# Swapping residues in a minibinder for ubiquitin-related modifier 1

The target is ubiquitin-related modifier 1 from *Vittaforma corneae*.

Target sequence: MKITFSGADDAFLNSNQIEIEPETVDRECLGTVDRVISYIYRTEPRAHRSFFRPDATLAHGTICLIDEQDIEMKEDKEVGVGVDSHIVLVSTLHGG

Starting binder: GSGGLSSASEEEAVAELREFIREARELIRELRRRPELRPLRKRYERLVNRFEEDFEAFLRDPSNAELLLLILERNAEYVNDIRERIFEELERLQ

Computed backbone of the complex, before any changes:
């Protein structure tokens, strides 16, 4: 499973991608987008400023893509994800 | 239509997206007179609201413009799918 952080601050200048090994995907039960978001919150503290609220939910205006599709456009936010999925978090700037 | 987002100038793409949103809001307003379609109207309104939020992010953030246009193009297909379902239900209720 690959996670890309786009539009983020300088914390991501050297690397804006992480790869989650198949064993970790299985162990952490990363089969839904909500579980992946929670996992990222727990394991990627550098993502907190640009992508998250203090309550561990995505910041307003953060776009989450599953294989290039915005999850908010789907009927069910419990869209299935797996070891071959590519999740992209896009930070949208708010104000100047 | 909503075609040509990838082939249009930025100004033309913005105008087409504004018209797309305007037409979607007009349909939502008309559907408020149809309580039997309330679940489908609320779903369509949710998608149109999200689409408009992503469009406003595109206008504010030129550093992500290419990615945001791709997102908008794909999301327009989903909004149109729900619009077609609305028209099918309106024909069935005649």

Every structure and outcome here is a computer prediction, with no experiment to confirm it.

## Design 1: asparagine 64 to leucine

Q: Is swapping the binder's asparagine 64 to leucine something I'd regret ordering, binding-wise?

A: No, predicted binding improves. The starting binder cannot be placed reliably on the target, but now Leu64, in helix 3, rests against target Gly7 and Val90. A nonpolar side chain probably suits that patch better than an amide. This design becomes the baseline, on which further swaps are made and judged.

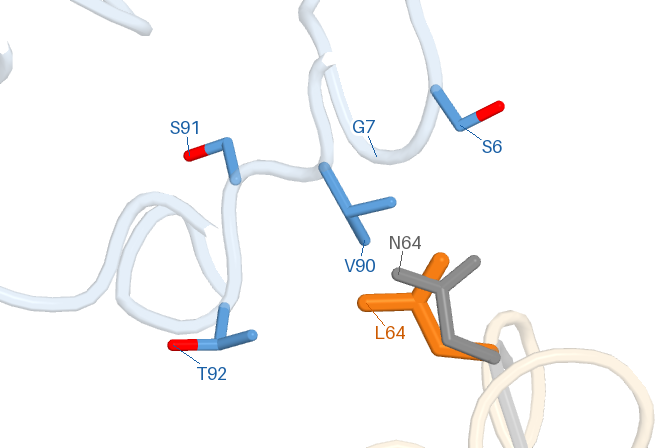
Asparagine 64 (gray) to leucine (orange), with target residues including Gly7 and Val90 in blue. The close-ups each come from a single predicted structure, whose polar contacts are dashed; the text goes by what most predictions agree on, which may be fewer bonds.

## Design 2: leucine 67 to tyrosine, arginine 74 to asparagine, asparagine 75 to alanine

Q: These three helix 3 swaps: keep or toss?

A: Toss; predicted binding is far worse, and no reliable placement remains. In the baseline, Leu67 touches target Val90, Arg74 forms a salt bridge with target Glu68, and Asn75 hydrogen-bonds to target Asp70 and touches Met73. Disturbing any of these could be responsible.

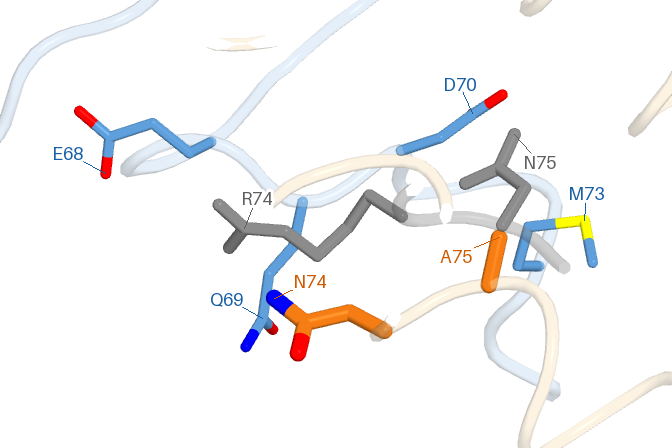
Arginine 74 to asparagine and asparagine 75 to alanine, near target Glu68, Asp70 and Met73.

## Design 3: arginine 43 to lysine, aspartate 61 to histidine, asparagine 75 to tyrosine

Q: True or false: this design would outperform the baseline in binding the target.

A: False, it is predicted to underperform badly, with no convincing bound arrangement. The baseline's Arg43, in helix 2, pairs with target Glu75, while loop residue Asp61 has no regular partner. Tyrosine may be too bulky to replace Asn75 beside target Asp70, though that swap is not isolated.

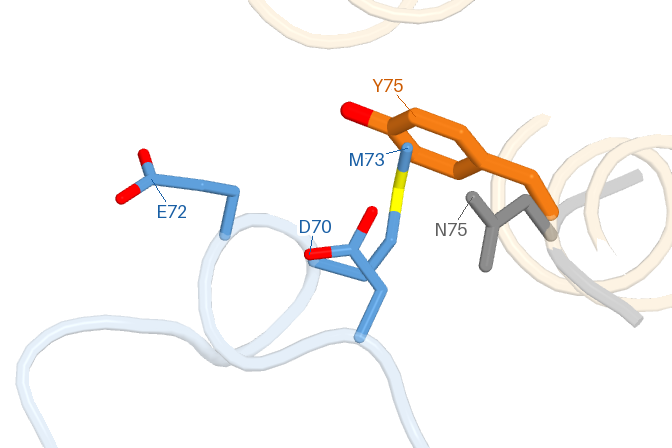
Asparagine 75 to tyrosine, overlaid on the baseline pose near target Asp70 and Met73.

## Design 4: arginine 43 to tyrosine, tyrosine 78 to valine

Q: Would I regret ordering this pair of swaps?

A: No, modelled binding improves, and both join the baseline. Tyr43 trades the salt bridge for hydrogen bonds to the backbone of target Met73 and Glu75, and lies against Lys74 and Glu75. In helix 3, Val78 touches target Met73 as tyrosine did, while binder Arg50 stops doing so. Either swap could account for the gain.

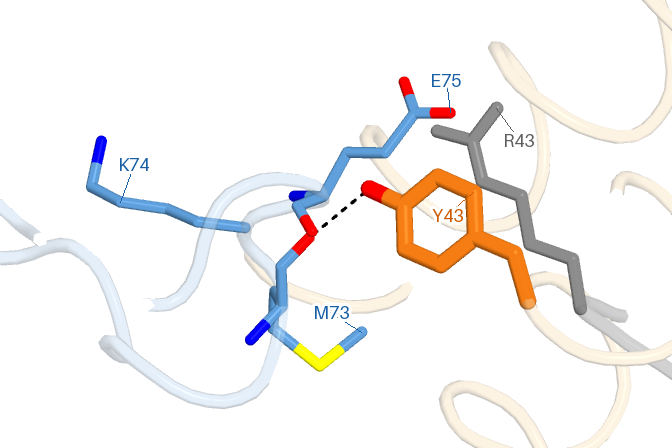
Arginine 43 to tyrosine, beside target Met73, Lys74 and Glu75.

## Design 5: aspartate 81 to glutamate

Q: Aspartate 81 to glutamate: keep or toss, binding-wise?

A: Toss; computed binding drops sharply, and the binder's placement becomes uncertain. Asp81, in helix 3, has no consistent target contact and the swap preserves its charge, so the contacts offer no explanation.

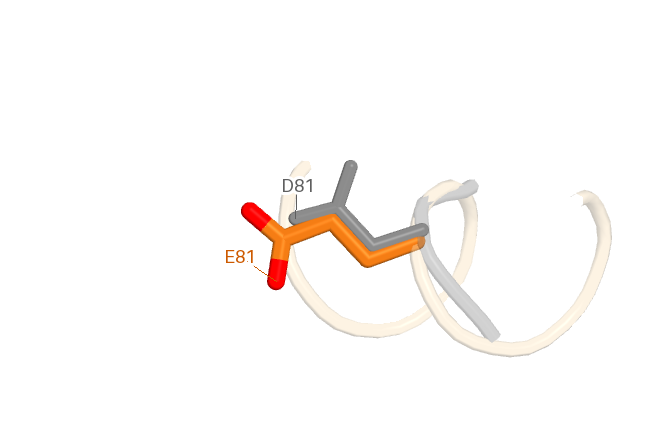
Aspartate 81 to glutamate, overlaid on the baseline pose with no target residue nearby.

## Design 6: alanine 57 to methionine

Q: True or false: swapping alanine 57 to methionine would beat the baseline.

A: False, it is expected to bind less well. Both side chains reach target Thr92 from helix 2, but the swap separates Asp54 from target Ile63 and Leu64 from target Val90, and breaks Asn75's hydrogen bond to target Asp70. Although Arg50 regains target Met73, the extra bulk seems to unsettle the fit.

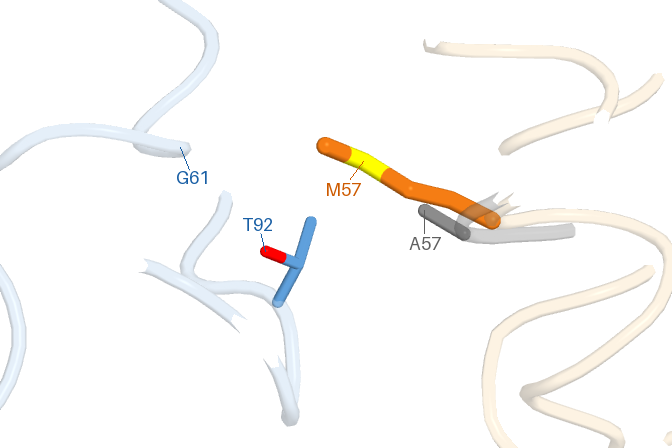
Alanine 57 to methionine, beside target Gly61 and Thr92.

## Design 7: glutamate 19 to arginine

Q: Is glutamate 19 to arginine a swap I'd regret ordering?

A: Probably; predicted binding gets much worse, leaving no trustworthy complex. Glu19 sits in helix 1 without a lasting target partner. The charge reversal might act indirectly, but the contacts do not show how.

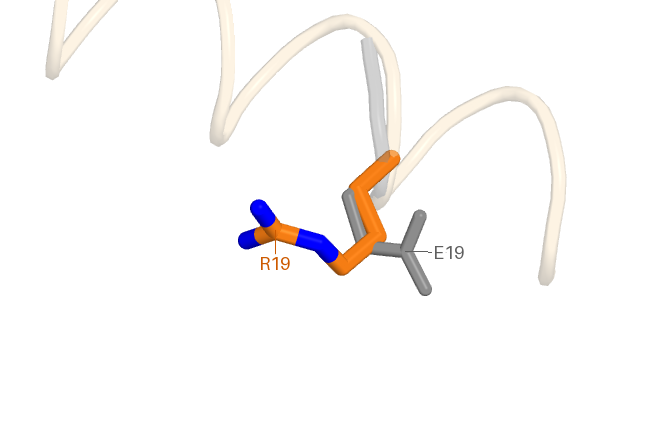
Glutamate 19 to arginine, overlaid on the baseline pose with no target residue in range.

## Design 8: tyrosine 43 to asparagine, leucine 47 to arginine, leucine 67 to isoleucine

Q: This trio of swaps: keep or toss?

A: Toss; modelled binding worsens greatly. Asn43 loses tyrosine's hold on the target backbone, and Ile67 only grazes target Val90, where leucine sat closely. Arg47, in helix 2, keeps leucine's contact with target Met73 and adds hydrogen bonds to the backbone of Met73 and Lys74, apparently without compensating. Leu64 also loses target Gly7, and Asn75 its bond to target Asp70.

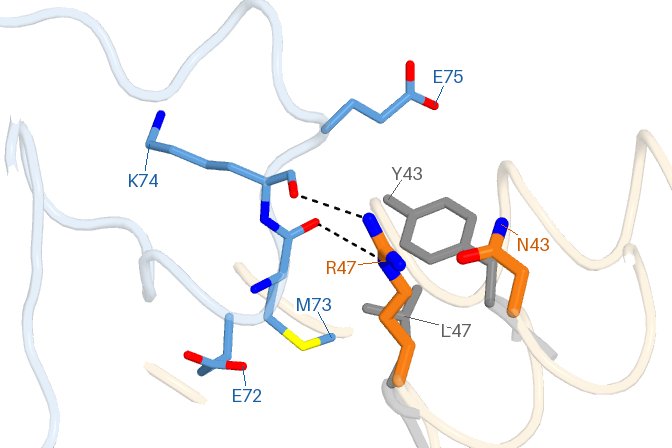
Tyrosine 43 to asparagine and leucine 47 to arginine, near target Met73, Lys74 and Glu75.

## Design 9: aspartate 61 to leucine

Q: True or false: the aspartate 61 to leucine design would outperform the baseline.

A: False, it falls far short in the prediction and cannot be positioned with confidence. Asp61 lies in the loop between helices 2 and 3, with no stable target contact to explain the loss. Aspartate may help shape that turn.

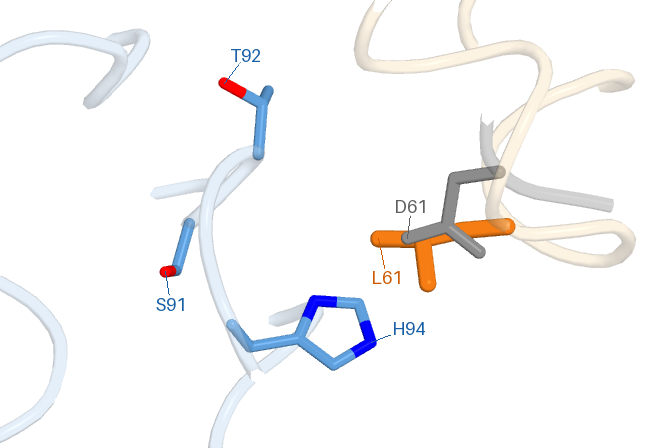
Aspartate 61 to leucine, overlaid on the baseline pose near target Ser91, Thr92 and His94.

## Design 10: tyrosine 43 to leucine, arginine 46 to threonine, leucine 47 to glutamine

Q: Would I regret ordering these three helix 2 swaps?

A: Probably; expected binding falls steeply, and no dependable arrangement emerges. In the baseline, Arg46 forms a salt bridge with target Glu72 and hydrogen-bonds to the backbone of Glu72 and Lys74. It goes along with Tyr43's hydroxyl and Leu47's nonpolar contact with target Met73, so no single swap can be blamed.

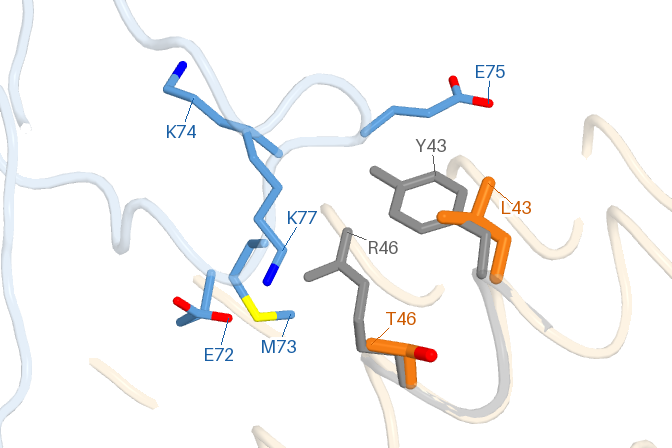
Tyrosine 43 to leucine and arginine 46 to threonine, overlaid on the baseline pose near target Glu72 through Glu75.

## Design 11: arginine 46 to asparagine

Q: Arginine 46 to asparagine alone: keep or toss?

A: Toss; predicted binding is much weaker. Short, neutral asparagine loses the salt bridge to target Glu72 and the backbone bonds, suggesting that arginine's reach and charge matter despite the like charge of nearby target Lys77. Elsewhere, Leu64 slips off target Val90, while Arg74 gains a bond to the backbone of target Glu68.

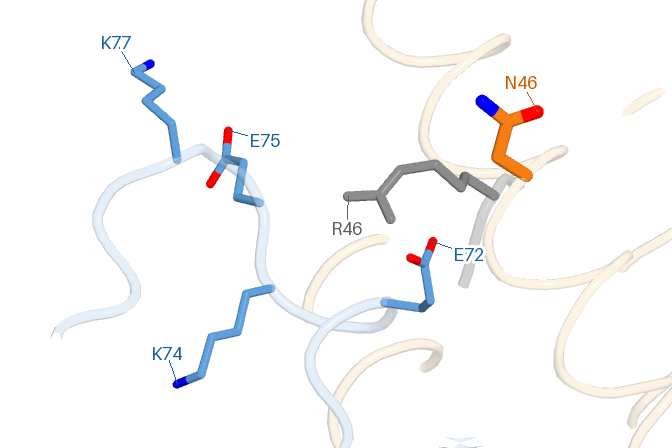
Arginine 46 to asparagine, near target Glu72, Lys74 and Lys77.

## Design 12: leucine 64 to asparagine

Q: True or false: returning leucine 64 to asparagine would beat the baseline.

A: False, computed binding is far poorer. Without leucine against target Gly7 and Val90, the binder again lacks a reliable placement. This mirrors design 1 and suggests that the nonpolar contact is an anchor.

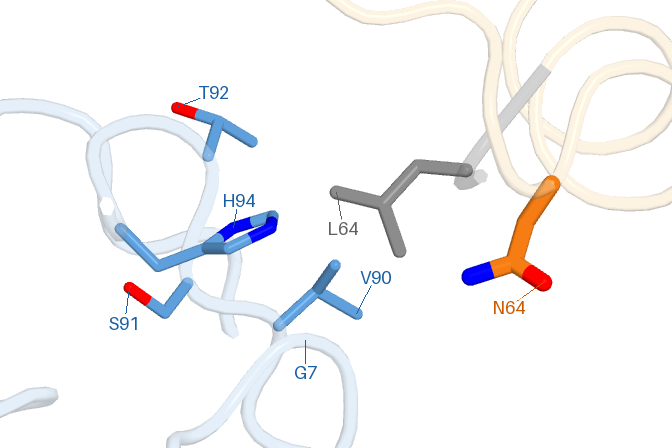
Leucine 64 to asparagine, overlaid on the baseline pose near target Gly7 and Val90.

## Design 13: valine 79 to isoleucine

Q: Is valine 79 to isoleucine something I'd regret ordering?

A: No, it improves predicted binding and enters the baseline. Val79, in helix 3, only brushes target Met73, and Ile79 has no consistent target contact. The benefit is probably indirect, perhaps through helix packing: Arg50 regains target Met73, and Arg74 hydrogen-bonds to the backbone of target Glu68.

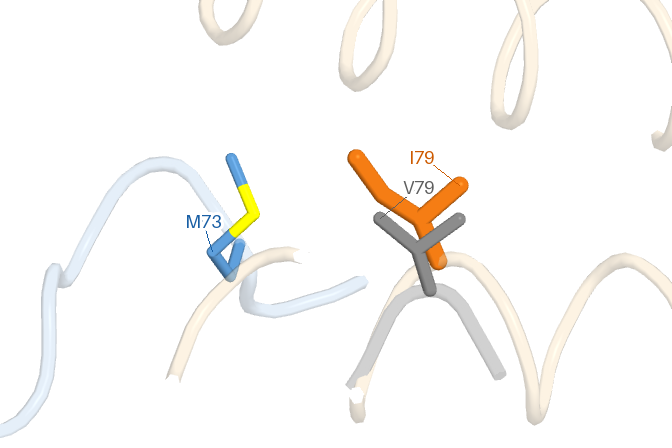
Valine 79 to isoleucine, near target Met73.

## Design 14: alanine 57 to methionine, with Ile79

Q: Alanine 57 to methionine on this baseline: keep or toss?

A: Toss; modelled binding worsens again. Met57 touches target Gly61 as well as Thr92, but Arg60 loses its bond to the backbone of target Thr92. As in design 6, Asp54 leaves target Ile63 and Leu64 leaves target Val90, suggesting that methionine props the surfaces apart.

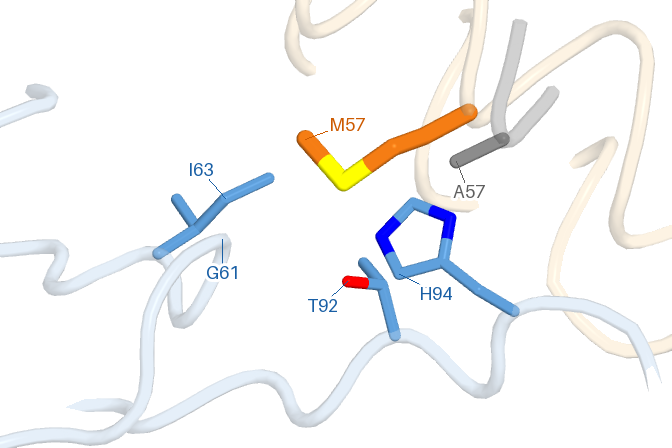
Alanine 57 to methionine, near target Gly61, Ile63 and Thr92.

## Design 15: arginine 46 to lysine, arginine 50 to threonine

Q: True or false: this pair of helix 2 swaps would outperform the baseline.

A: False, it is predicted to underperform. Lys46 keeps the salt bridge to target Glu72 but lacks arginine's backbone bonds. Thr50 still touches target Met73, yet gives up Arg50's salt bridge to target Asp70, backbone bond to Thr62 and contact with Glu72. Binder Tyr43 also loses target Lys74. Both swaps may contribute.

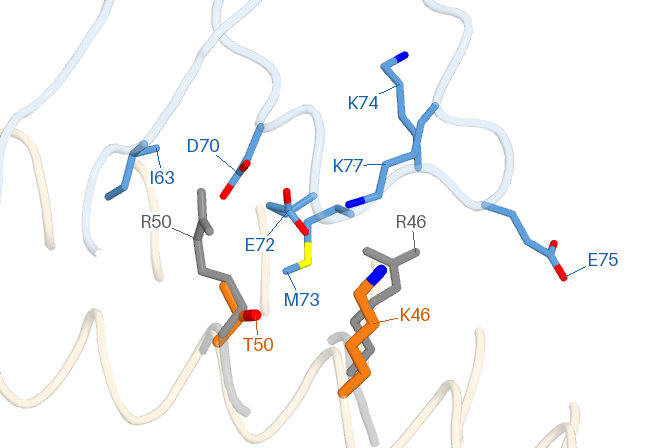
Arginine 46 to lysine and arginine 50 to threonine, near target Asp70, Glu72 and Met73.

## Design 16: valine 14 to alanine, arginine 50 to lysine, glutamate 84 to aspartate

Q: Would I regret ordering these three swaps together?

A: No, computed binding improves, and all three join the baseline. Lys50 retains the salt bridge to target Asp70 and contacts with Glu72 and Met73, though the backbone bond to target Thr62 disappears, as does Arg74's to target Glu68. Positions 14 (helix 1) and 84 (helix 3) have no regular target partner before or after. The contacts do not reveal which swap helps.

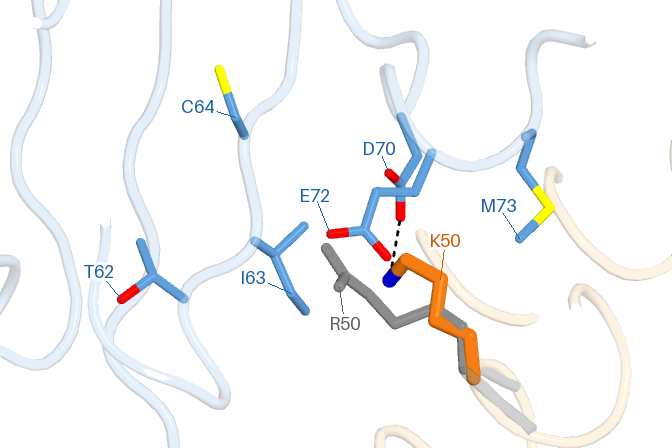
Arginine 50 to lysine, near target Thr62, Asp70, Glu72 and Met73.

## Design 17: alanine 15 to arginine

Q: Alanine 15 to arginine: keep or toss, binding-wise?

A: Either. Predicted binding is about the same, and the baseline keeps alanine. Neither side chain engages the target from helix 1. Arg74 recovers its backbone bond to target Glu68, with no evident benefit.

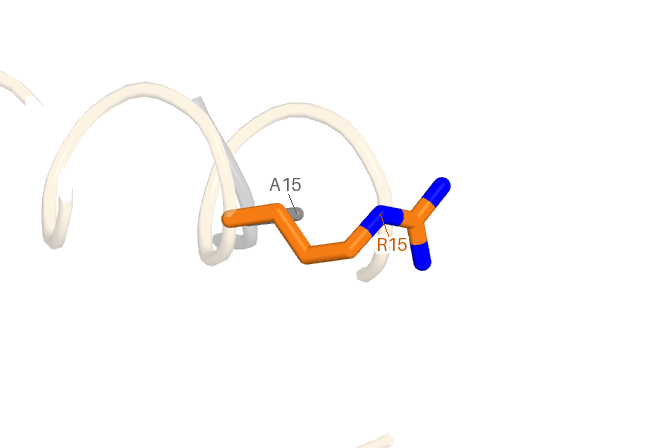
Alanine 15 to arginine, with no target residue close enough to show.

## Design 18: aspartate 81 to glutamate, revisited

Q: True or false: aspartate 81 to glutamate would outperform the current baseline.

A: False, the two roughly tie in the prediction, and aspartate stays. Neither residue holds a target contact. The same swap is very costly in design 5, so its effect appears to depend on the rest of the binder.

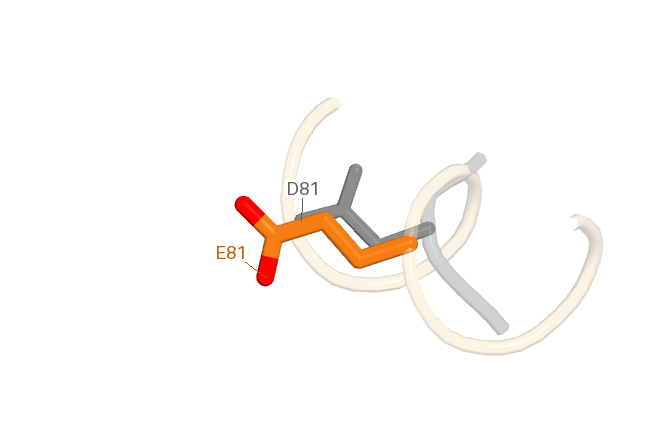
Aspartate 81 to glutamate, with no target residue nearby.

## Design 19: isoleucine 71 to asparagine

Q: Is isoleucine 71 to asparagine a swap I'd regret ordering?

A: Probably; expected binding gets worse, so the baseline stands. Ile71, in helix 3, nestles against target Ile63 and Leu65. Asn71 instead hydrogen-bonds to target Asp70, and Arg74 bonds to the backbone of target Glu68. These polar gains apparently cannot repay the lost hydrophobic packing.

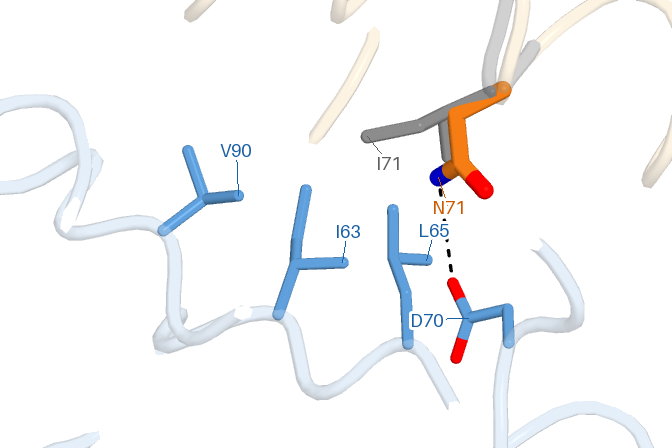
Isoleucine 71 to asparagine, near target Ile63, Leu65 and Asp70.

## The resulting binder

Design 16 is the best overall, with a confidently modelled interface and far better predicted binding than the start. It carries Ala14, Tyr43, Lys50, Leu64, Val78, Ile79 and Asp84.

Final sequence: GSGGLSSASEEEAAAELREFIREARELIRELRRRPELRPLRKYYERLVNKFEEDFEAFLRDPSLAELLLLILERNAEVINDIRDRIFEELERLQ

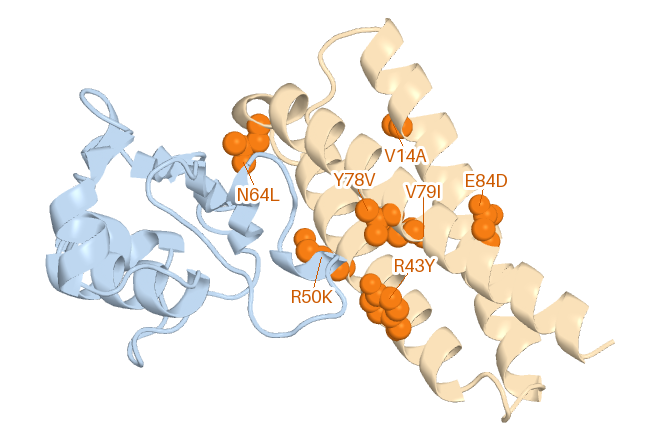
The whole final complex, with the target pale blue, the binder pale orange and side chains that differ from the start as orange spheres.

## What this target wants from a binder

The predictions favor an interface carried by helices 2 and 3. Along helix 3, they favor nonpolar side chains: Leu64 on target Gly7 and Val90, and Ile71 on target Ile63 and Leu65. Leu67 adds packing on target Val90, as do Leu47 and Val78 on target Met73, although these three are only varied alongside other swaps.

Around the target's acidic stretch, they favor long polar side chains. Arg46, reaching the backbone of target Glu72 and Lys74, has the clearest support. Combined swaps also point to Tyr43 for backbone hydrogen bonds, a positive residue at 50 and Asn75 facing target Asp70, and Arg74 facing target Glu68. Small alanine is preferred at binder position 57, and isoleucine at 79 seems to help indirectly.

The predictions disfavor asparagine at binder positions 46, 64 and 71, and bulky methionine at 57. They also counsel care away from the contacts, since arginine at 19 and leucine at 61 each sharply reduce modelled binding.